# Mutating a nanobody against a Hyellaceae response regulator

The starting design is a nanobody modelled against a largely helical face of its target, a two-component system response regulator from Hyellaceae (possibly just one domain). All structures and effects on binding here are computational calls, and none is measured.

Target: MKNLLIVEDSFIDLNNFIPLFLRKGFNVLITRSGAEALRIIENSPPDIILLDVILPDISGFNVCQRLKQKAATKNIPVVICSIRKSEIEQFWGLKIGANAYLTKPVGQENLVNTIDRLVA

Starting nanobody: QVQLVESGGGSVQAGGSLRLSCAASGYTSGLSAMGWFRQAPGKEREGVAALDLDDGSTYYADSVKGRFTVSLDNAKNTVYLQMNSLKPEDTALYYCAAILRRGSGGSGPAAFLYWGQGTQVTVSA

Folding the sequences together gives this model.
């Protein structure tokens, strides 16, 4: 069973994501804060992270950067999922080491396929 | 360690121009990208312009396309942001950013995003 950490502040997006990944057989962990996400990951590394850029405390880019800077966490796949769809935001996200960048609204099939490919 | 030093900020009237500079030093394996972000009071930091140092591509926020140009002086390891036709909404703290190119064969991180201290740009109506 694979562990998926969802870092997302939107209750609407969480309500869409949680049932979807439970049906796919993931153990789903949730946090709404970037700082809490970093603590969770450090103590109990997940197999994959679904990460919003817009968080109440720090940017998801900052979370992704910190994870990719540390040997213990740099190999955990990070999927950024954000309403930010401009070419420059996608460029920076992928350049800092995100393994995929998906723009909201995201189709369930595209989201699941991306996650399945990266945990395989 | 990578150091990024911005300069060229200041105050101008709407319609004016400024050129920001960012000198990069303290790296041995080269840079993979350089560019600019900005943060206005009460807003999130947003990407403004970027230069992909692996293939030479440039990227711009839609709000600055046609007005801003990012460029590199290889001899000085300095990235520039030429800002023309400035508007009051361009008022922000502008940060230089860079990504260090690192292989995955050693213990180093795959990509680091480094930040400068920022330079203030203020555009009055």
């Amino acid at each position: 069973m694979k562990n998926l950490l969802i870092v997302e502040d939107s209750f609407i997006d969480l309500n869409n994501f949680i049932p979807l990944f439970l049906r796919k057989g993931f153990n789903v962990l949730i946090t709404r804060s970037g700082a809490e996400a970093l603590r969770i990951i450090e103590n109990s590394p997940p197999d994959i992270i679904l990460l919003d850029v817009i968080l109440p405390d720090i940017s998801g880019f900052n979370v992704c950067q910190r994870l990719k800077q540390k040997a213990a966490t740099k190999n955990i796949p990070v999927v950024i999922c954000s309403i930010r769809k401009s070419e420059i935001e996608q460029f920076w996200g992928l350049k800092i080491g995100a393994n995929a960048y998906l723009t909201k609204p995201v189709g369930q099939e595209n989201l699941v396929n991306t996650i399945d490919r990266l945990v395989a | 360690q990578v150091q990024l030093v911005e300069s060229g900020g200041g105050s101008v009237q709407a319609g004016g121009s400024l050129r920001l500079s960012c000198a990069a030093s303290g790296y041995t394996s080269g840079l993979s990208a350089m560019g600019w972000f900005r943060q206005a009071p009460g807003k999130e930091r947003e990407g403004v312009a970027a230069l992909d140092l692996d293939d030479g591509s440039t990227y711009y926020a839609d709000s600055v396309k046609g007005r801003f140009t990012v460029s590199l002086d290889n001899a000085k390891n300095t990235v520039y942001l030429q800002m023309n036709s400035l508007k009051p909404e361009d008022t922000a703290l502008y940060y230089c950013a860079a990504i260090l190119r690192r292989g995955s064969g050693g213990s180093g991180p795959a990509a680091f995003l480094y930040w400068g201290q920022g330079t203030q740009v203020t555009v009055s109506a």

Numbering is sequential along each chain, with no antibody scheme. The nanobody's CDR1 and CDR2 cover target I88, F91 and W92, while its S32, D52 and D54 meet target K95. CDR3 lies across target W92, I96, Q65 and Q69. The starting design is the first running best.

## M34L+L113T

Problem: Does M34L+L113T improve recognition of the target?

Solution: Yes, predicted recognition improves. In CDR3, L113 lay against target W92 and I96, with a backbone hydrogen bond to Q65. T113 gives up I96 but hydrogen-bonds to both Q65 and W92, so a small polar side chain may suit this spot. CDR1 position 34 only grazes W92 either way. Both mutations carry forward.

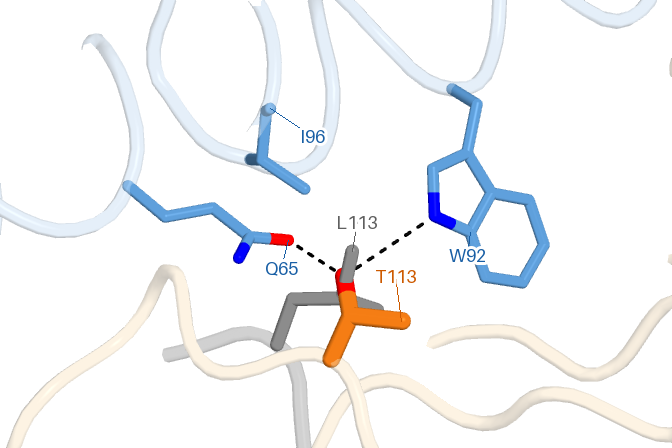
L113T near target Q65, W92 and I96, with the old side chain gray, the new one orange and target residues blue. The close-ups each come from a single predicted structure, whose polar contacts are dashed; the text goes by what most predictions agree on, which may be fewer bonds.

## S32G+D52Q

Problem: Is S32G+D52Q predicted to leave the target bound more firmly than the running best does?

Solution: No, far less firmly, by prediction. The variant has no reliable placement. Glycine removes the CDR1 hydroxyl that bonded to target K95, and glutamine removes a CDR2 charge that paired with it, probably leaving that lysine poorly satisfied.

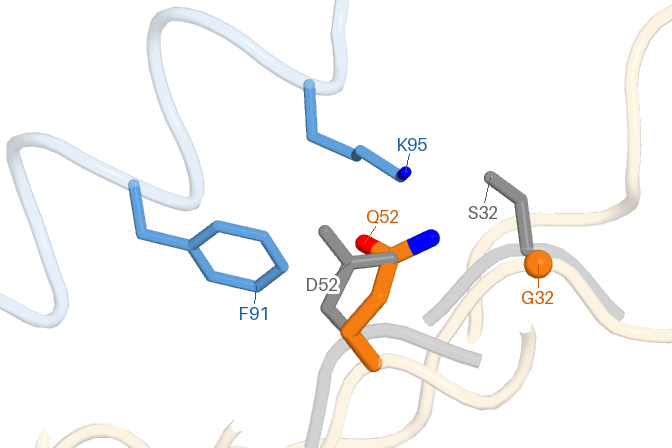
D52Q and S32G laid onto the earlier pose, near target F91 and K95.

## S32Y+A33V+F112D+T113I

Problem: Is S32Y+A33V+F112D+T113I predicted to bind more weakly than the running best, or more strongly?

Solution: Its predicted binding is much weaker. Y32 and V33 preserve their CDR1 contacts, but D112 loses the phenylalanine's contact with target Q69. I113 trades hydrogen bonds for packing against target Q65 and I96, and the nanobody's D54 loses its salt bridge to K95. Any of these losses could contribute.

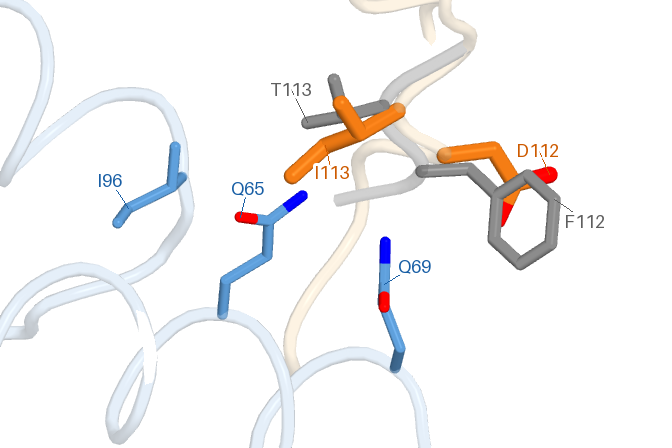
T113I and F112D near target Q65, Q69 and I96, with the old binder laid onto the new pose.

## R101K+S107A+A111S+T113A

Problem: Would you keep R101K+S107A+A111S+T113A or drop it?

Solution: Drop it; predicted binding suffers. CDR3 positions 101 and 107 have no lasting contact before or after. Polar S111 only brushes target I96, where alanine packed, and A113 retains just a backbone bond to target Q65. These latter changes are the likelier causes.

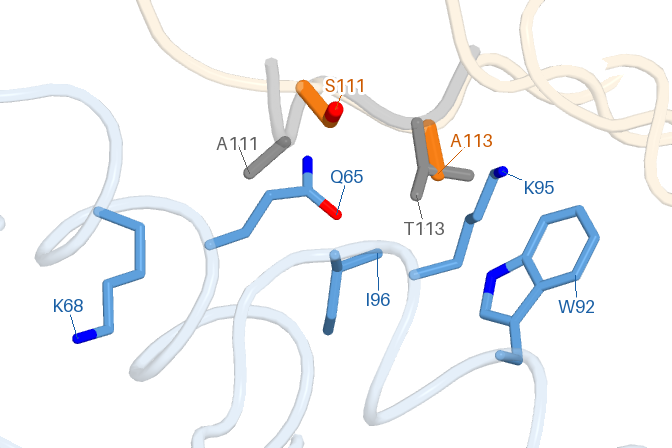
A111S and T113A near target Q65, W92 and I96.

## L51I+Y59D

Problem: Does L51I+Y59D confer better recognition?

Solution: No, modelled recognition worsens. In CDR2, Y59 rested against target E87, I88 and F91. Aspartate keeps only the I88 packing and puts a negative charge beside E87, which probably repels it. I51 merely loses a faint touch on target F91.

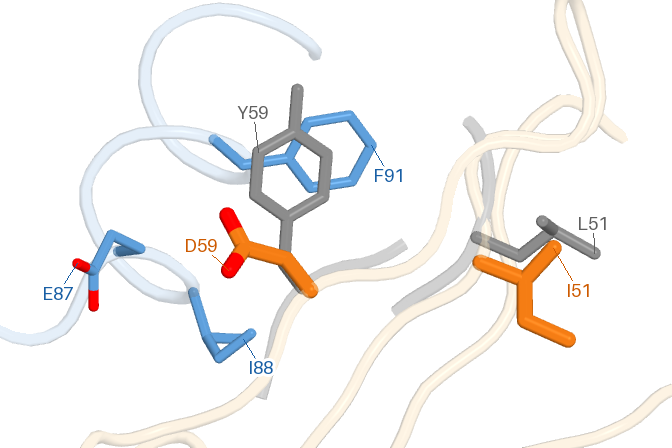
Y59D and L51I near target E87, I88 and F91.

## A50L+L51W+A97Y+T113V

Problem: Is the target expected to be held more firmly with A50L+L51W+A97Y+T113V?

Solution: No, the predicted hold is far weaker, and the pose is uncertain. The nanobody's A50 and A97 both sat against target W92, so larger residues may crowd it. Tryptophan adds further bulk at 51, and valine lacks the hydroxyl of T113.

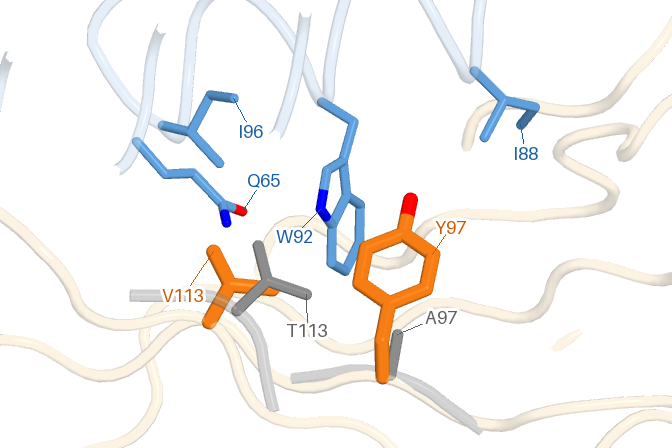
T113V and A97Y laid onto the earlier pose, near target Q65, I88, W92 and I96.

## L51Y+T113I

Problem: Would L51Y+T113I weaken or strengthen predicted binding?

Solution: Predicted binding weakens. I113 lies against target Q65, W92 and I96 but makes neither of threonine's hydrogen bonds, and the added hydrophobic contact apparently fails to compensate. Y51 loses leucine's marginal contact with target F91.

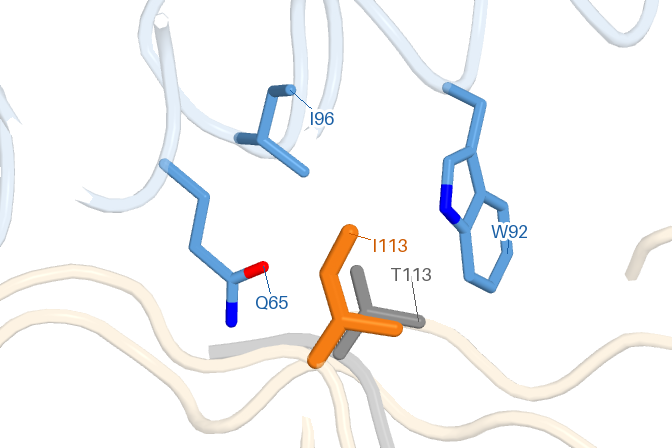
T113I near target Q65, W92 and I96.

## A50G+D52K+Y59H+A111T

Problem: Keep A50G+D52K+Y59H+A111T, or drop it?

Solution: Drop it; computed binding suffers badly, and no dependable pose emerges. D52K puts a positive charge where aspartate paired with target K95, a plausible source of repulsion. The other mutations alter residues that covered target I88, F91, W92 and I96, so the cause may be shared.

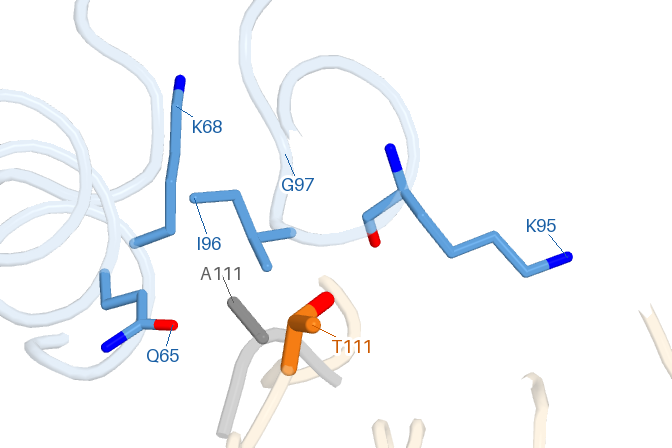
A111T laid onto the earlier pose, near target K68, K95 and I96.

## L34R+I99P+F112W

Problem: Does L34R+I99P+F112W improve recognition?

Solution: No, predicted recognition is far worse, with no settled placement. In CDR3, I99 spanned target W92, K95 and I96, and proline may both lose that packing and distort the loop. Arginine adds charge at a barely contacting position, while tryptophan enlarges the ring that met target Q69.

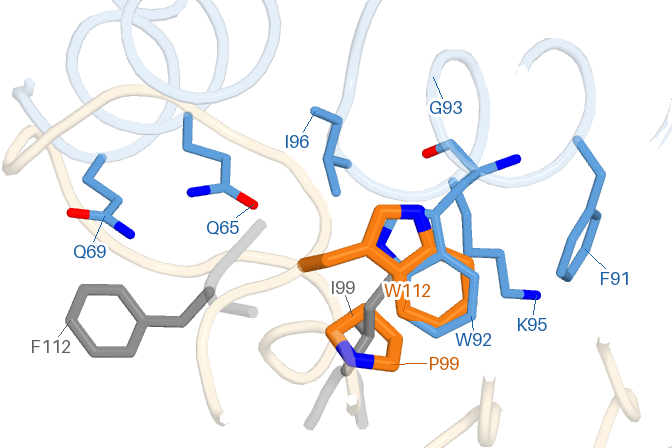
I99P and F112W laid onto the earlier pose, near target Q69, W92, K95 and I96.

## L34T+D52F+D54Y+P109D

Problem: Does L34T+D52F+D54Y+P109D give a firmer modelled grip?

Solution: No, the expected grip is much looser, and the complex cannot be placed with confidence. Both CDR2 aspartates that paired with target K95 become uncharged aromatics, the most obvious suspect. The variant also replaces P109, which contacted target Q69, and the peripheral L34.

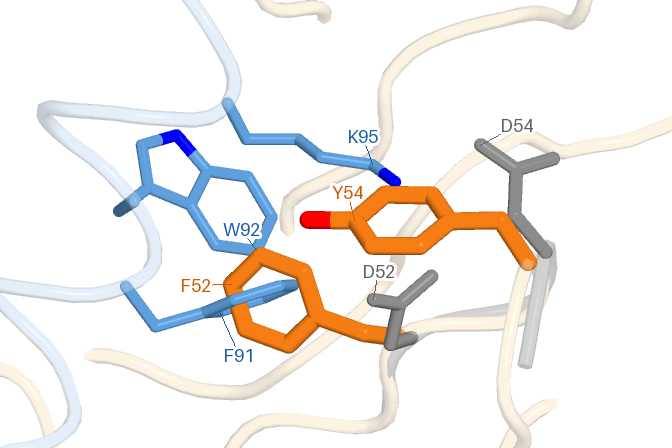
D52F and D54Y laid onto the earlier pose, near target F91, W92 and K95.

## S32R+A98V

Problem: Is S32R+A98V expected to bind more weakly or more strongly?

Solution: Expected binding is far weaker, with no trustworthy pose. Arginine replaces a hydrogen-bond partner of target K95 with a like charge, which may repel it. A98 only skimmed target W92, though valine could disturb the base of CDR3.

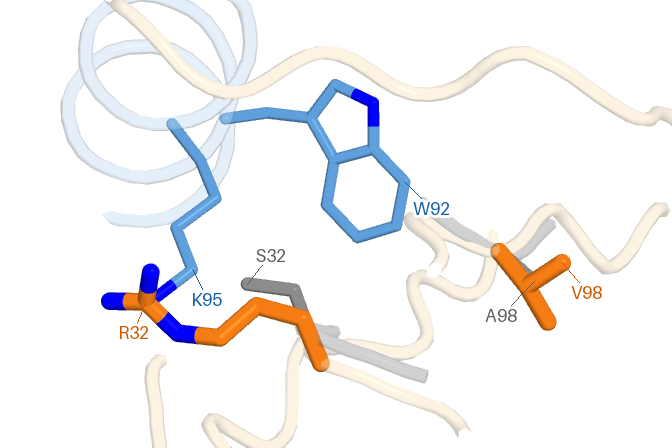
S32R and A98V laid onto the earlier pose, near target W92 and K95.

## S32D+S107G+A111V

Problem: Would you keep S32D+S107G+A111V or drop it?

Solution: Keep it; predicted binding improves. D32 turns the hydrogen bond to target K95 into a salt bridge. V111 stays against target I96 and adds a backbone hydrogen bond with K68. Flexible G107 brushes the target's K74–N75 loop, perhaps helping neighboring G108 form its new backbone bond to K74. The contributions cannot be separated, and this becomes the running best.

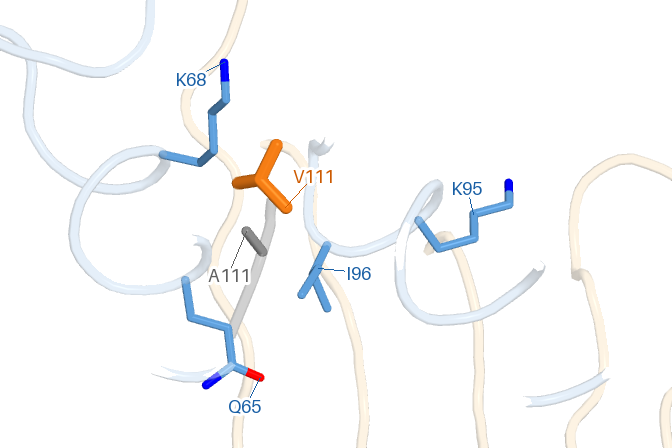
A111V near target Q65, K68, K95 and I96.

## D55T+T58A+V111A

Problem: Does D55T+T58A+V111A confer improved recognition?

Solution: No, computed recognition worsens sharply. A111 still meets target I96 but loses the backbone bond with K68, suggesting that a branched side chain helps seat the loop. The nanobody's D32 also loses its salt bridge. CDR2 positions 55 and 58 make no steady contacts in either design, so any effect there is probably indirect.

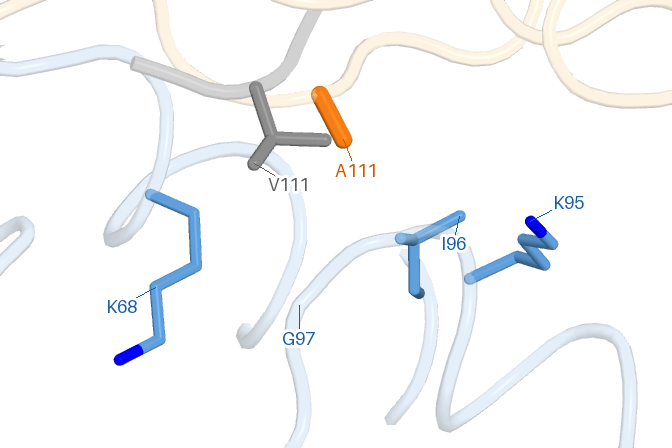
V111A near target K68, K95 and I96.

## L34F+L51Y+A110I+V111I

Problem: Is L34F+L51Y+A110I+V111I predicted to leave the target bound more firmly?

Solution: Yes, more firmly, by prediction. I110 extends alanine's packing from target Q69 to K74. I111 keeps its I96 contact and now makes backbone bonds with Q69 as well as K68. F34 stays marginal and Y51 has no lasting contact, so the larger CDR3 side chains are the likelier source of the gain. L51Y's presence here also casts suspicion on T113I in their earlier pairing. All these mutations carry forward.

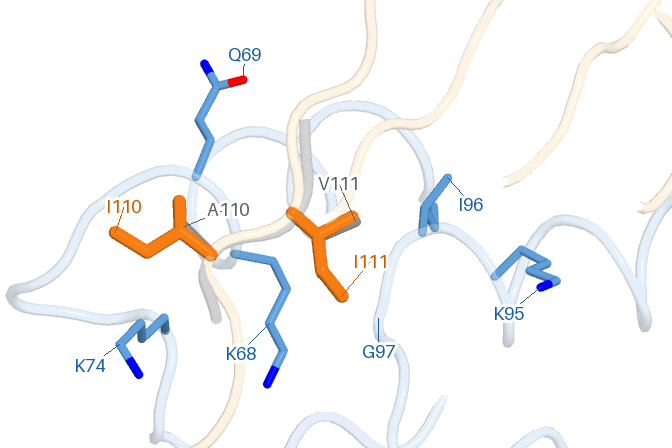
V111I and A110I near target K68, Q69, K74 and I96.

## A50W+I99L+G108F+P109W

Problem: Would A50W+I99L+G108F+P109W make computed binding weaker or stronger?

Solution: Computed binding is much weaker, and the variant's placement is unresolved. Tryptophan may not fit where A50 met target I88 and F91. Aromatics at 108 and 109 could disrupt the turn beside target K74, while leucine reshapes a central contact with target W92.

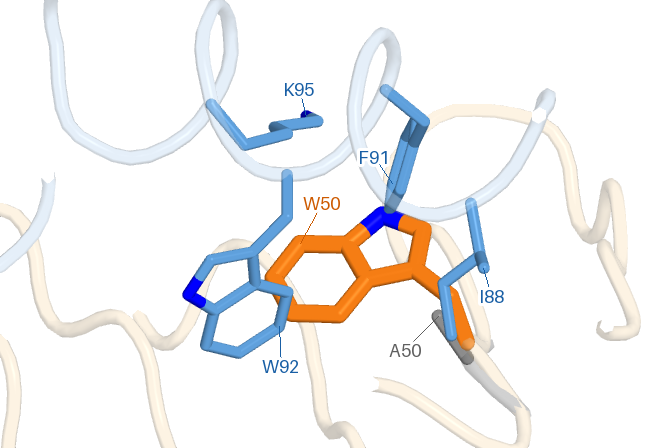
A50W laid onto the earlier pose, near target I88, F91 and W92.

## I110A+I111P+F112I

Problem: Keep I110A+I111P+F112I, or drop it?

Solution: Drop it; modelled binding suffers heavily. A110 leaves target Q69 and K74 for K68. P111, which has no backbone NH to donate, loses the bonds with K68 and Q69 and scarcely reaches I96. I112 retains its Q69 contact, so the damage probably lies at 110 and 111.

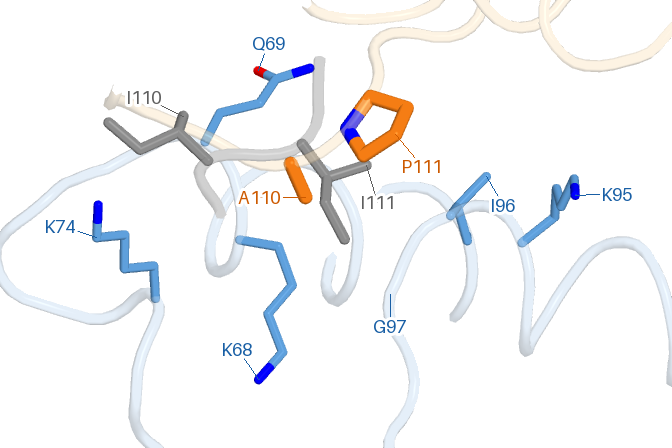
I111P and I110A near target K68, Q69, K74 and I96.

## G106K+P109Q+T113Y

Problem: Does G106K+P109Q+T113Y improve recognition?

Solution: No, predicted recognition is much worse. Y113 still touches target Q65, but the pose shifts, and CDR3 loses its bond and packing at K74 and its backbone bond with K68. Tyrosine's bulk may displace the loop. Alternatively, K106, which loses glycine's light touch on K74, or Q109, which still grazes it, may reshape the turn.

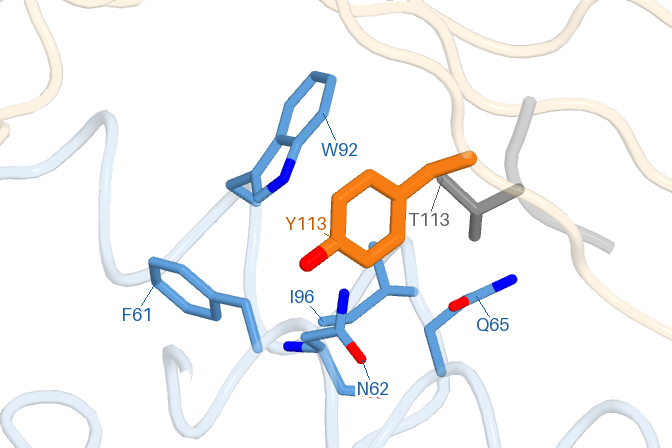
T113Y near target Q65, W92 and I96.

## What this target wants

The best design overall combines S32D+M34F+L51Y+S107G+A110I+A111I+L113T. It is predicted to bind far better than the start, with a confidently modelled interface.

Final nanobody: QVQLVESGGGSVQAGGSLRLSCAASGYTSGLDAFGWFRQAPGKEREGVAAYDLDDGSTYYADSVKGRFTVSLDNAKNTVYLQMNSLKPEDTALYYCAAILRRGSGGGGPIIFTYWGQGTQVTVSA

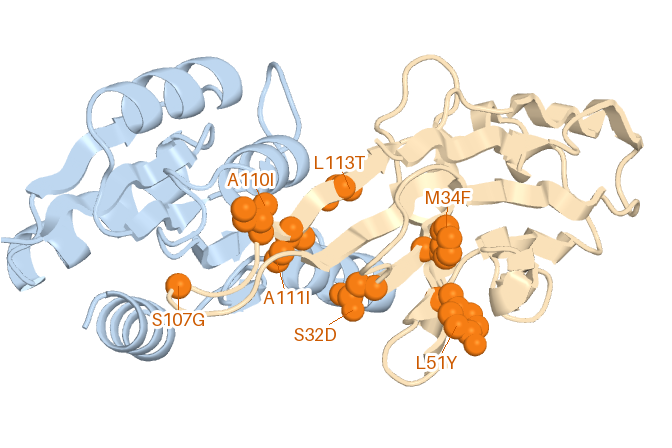
The final complex, with the target pale blue, the binder pale orange and side chains that differ from the start as orange spheres.

Since every variant combines mutations, preferences at single positions remain inferences. The predictions favor aspartates at nanobody positions 32 and 52 to pair with target K95. Over target I88, F91, W92 and I96, they favor small alanines at 33, 50 and 97, aromatics at 37 and 59, and isoleucine at 99. Framework K65 complements target E87.

Further along CDR3, they favor glycines at 107 and 108, whose backbones bond to target K74, and branched hydrophobic residues at 110 and 111, against target Q69, K74 and I96. F112 adds contact with target Q69, and compact T113 sits beside target Q65.

The predictions argue against positive charge near target K95, negative charge near target E87, bulk at nanobody positions 50, 97 or 113, and proline at 99 or 111.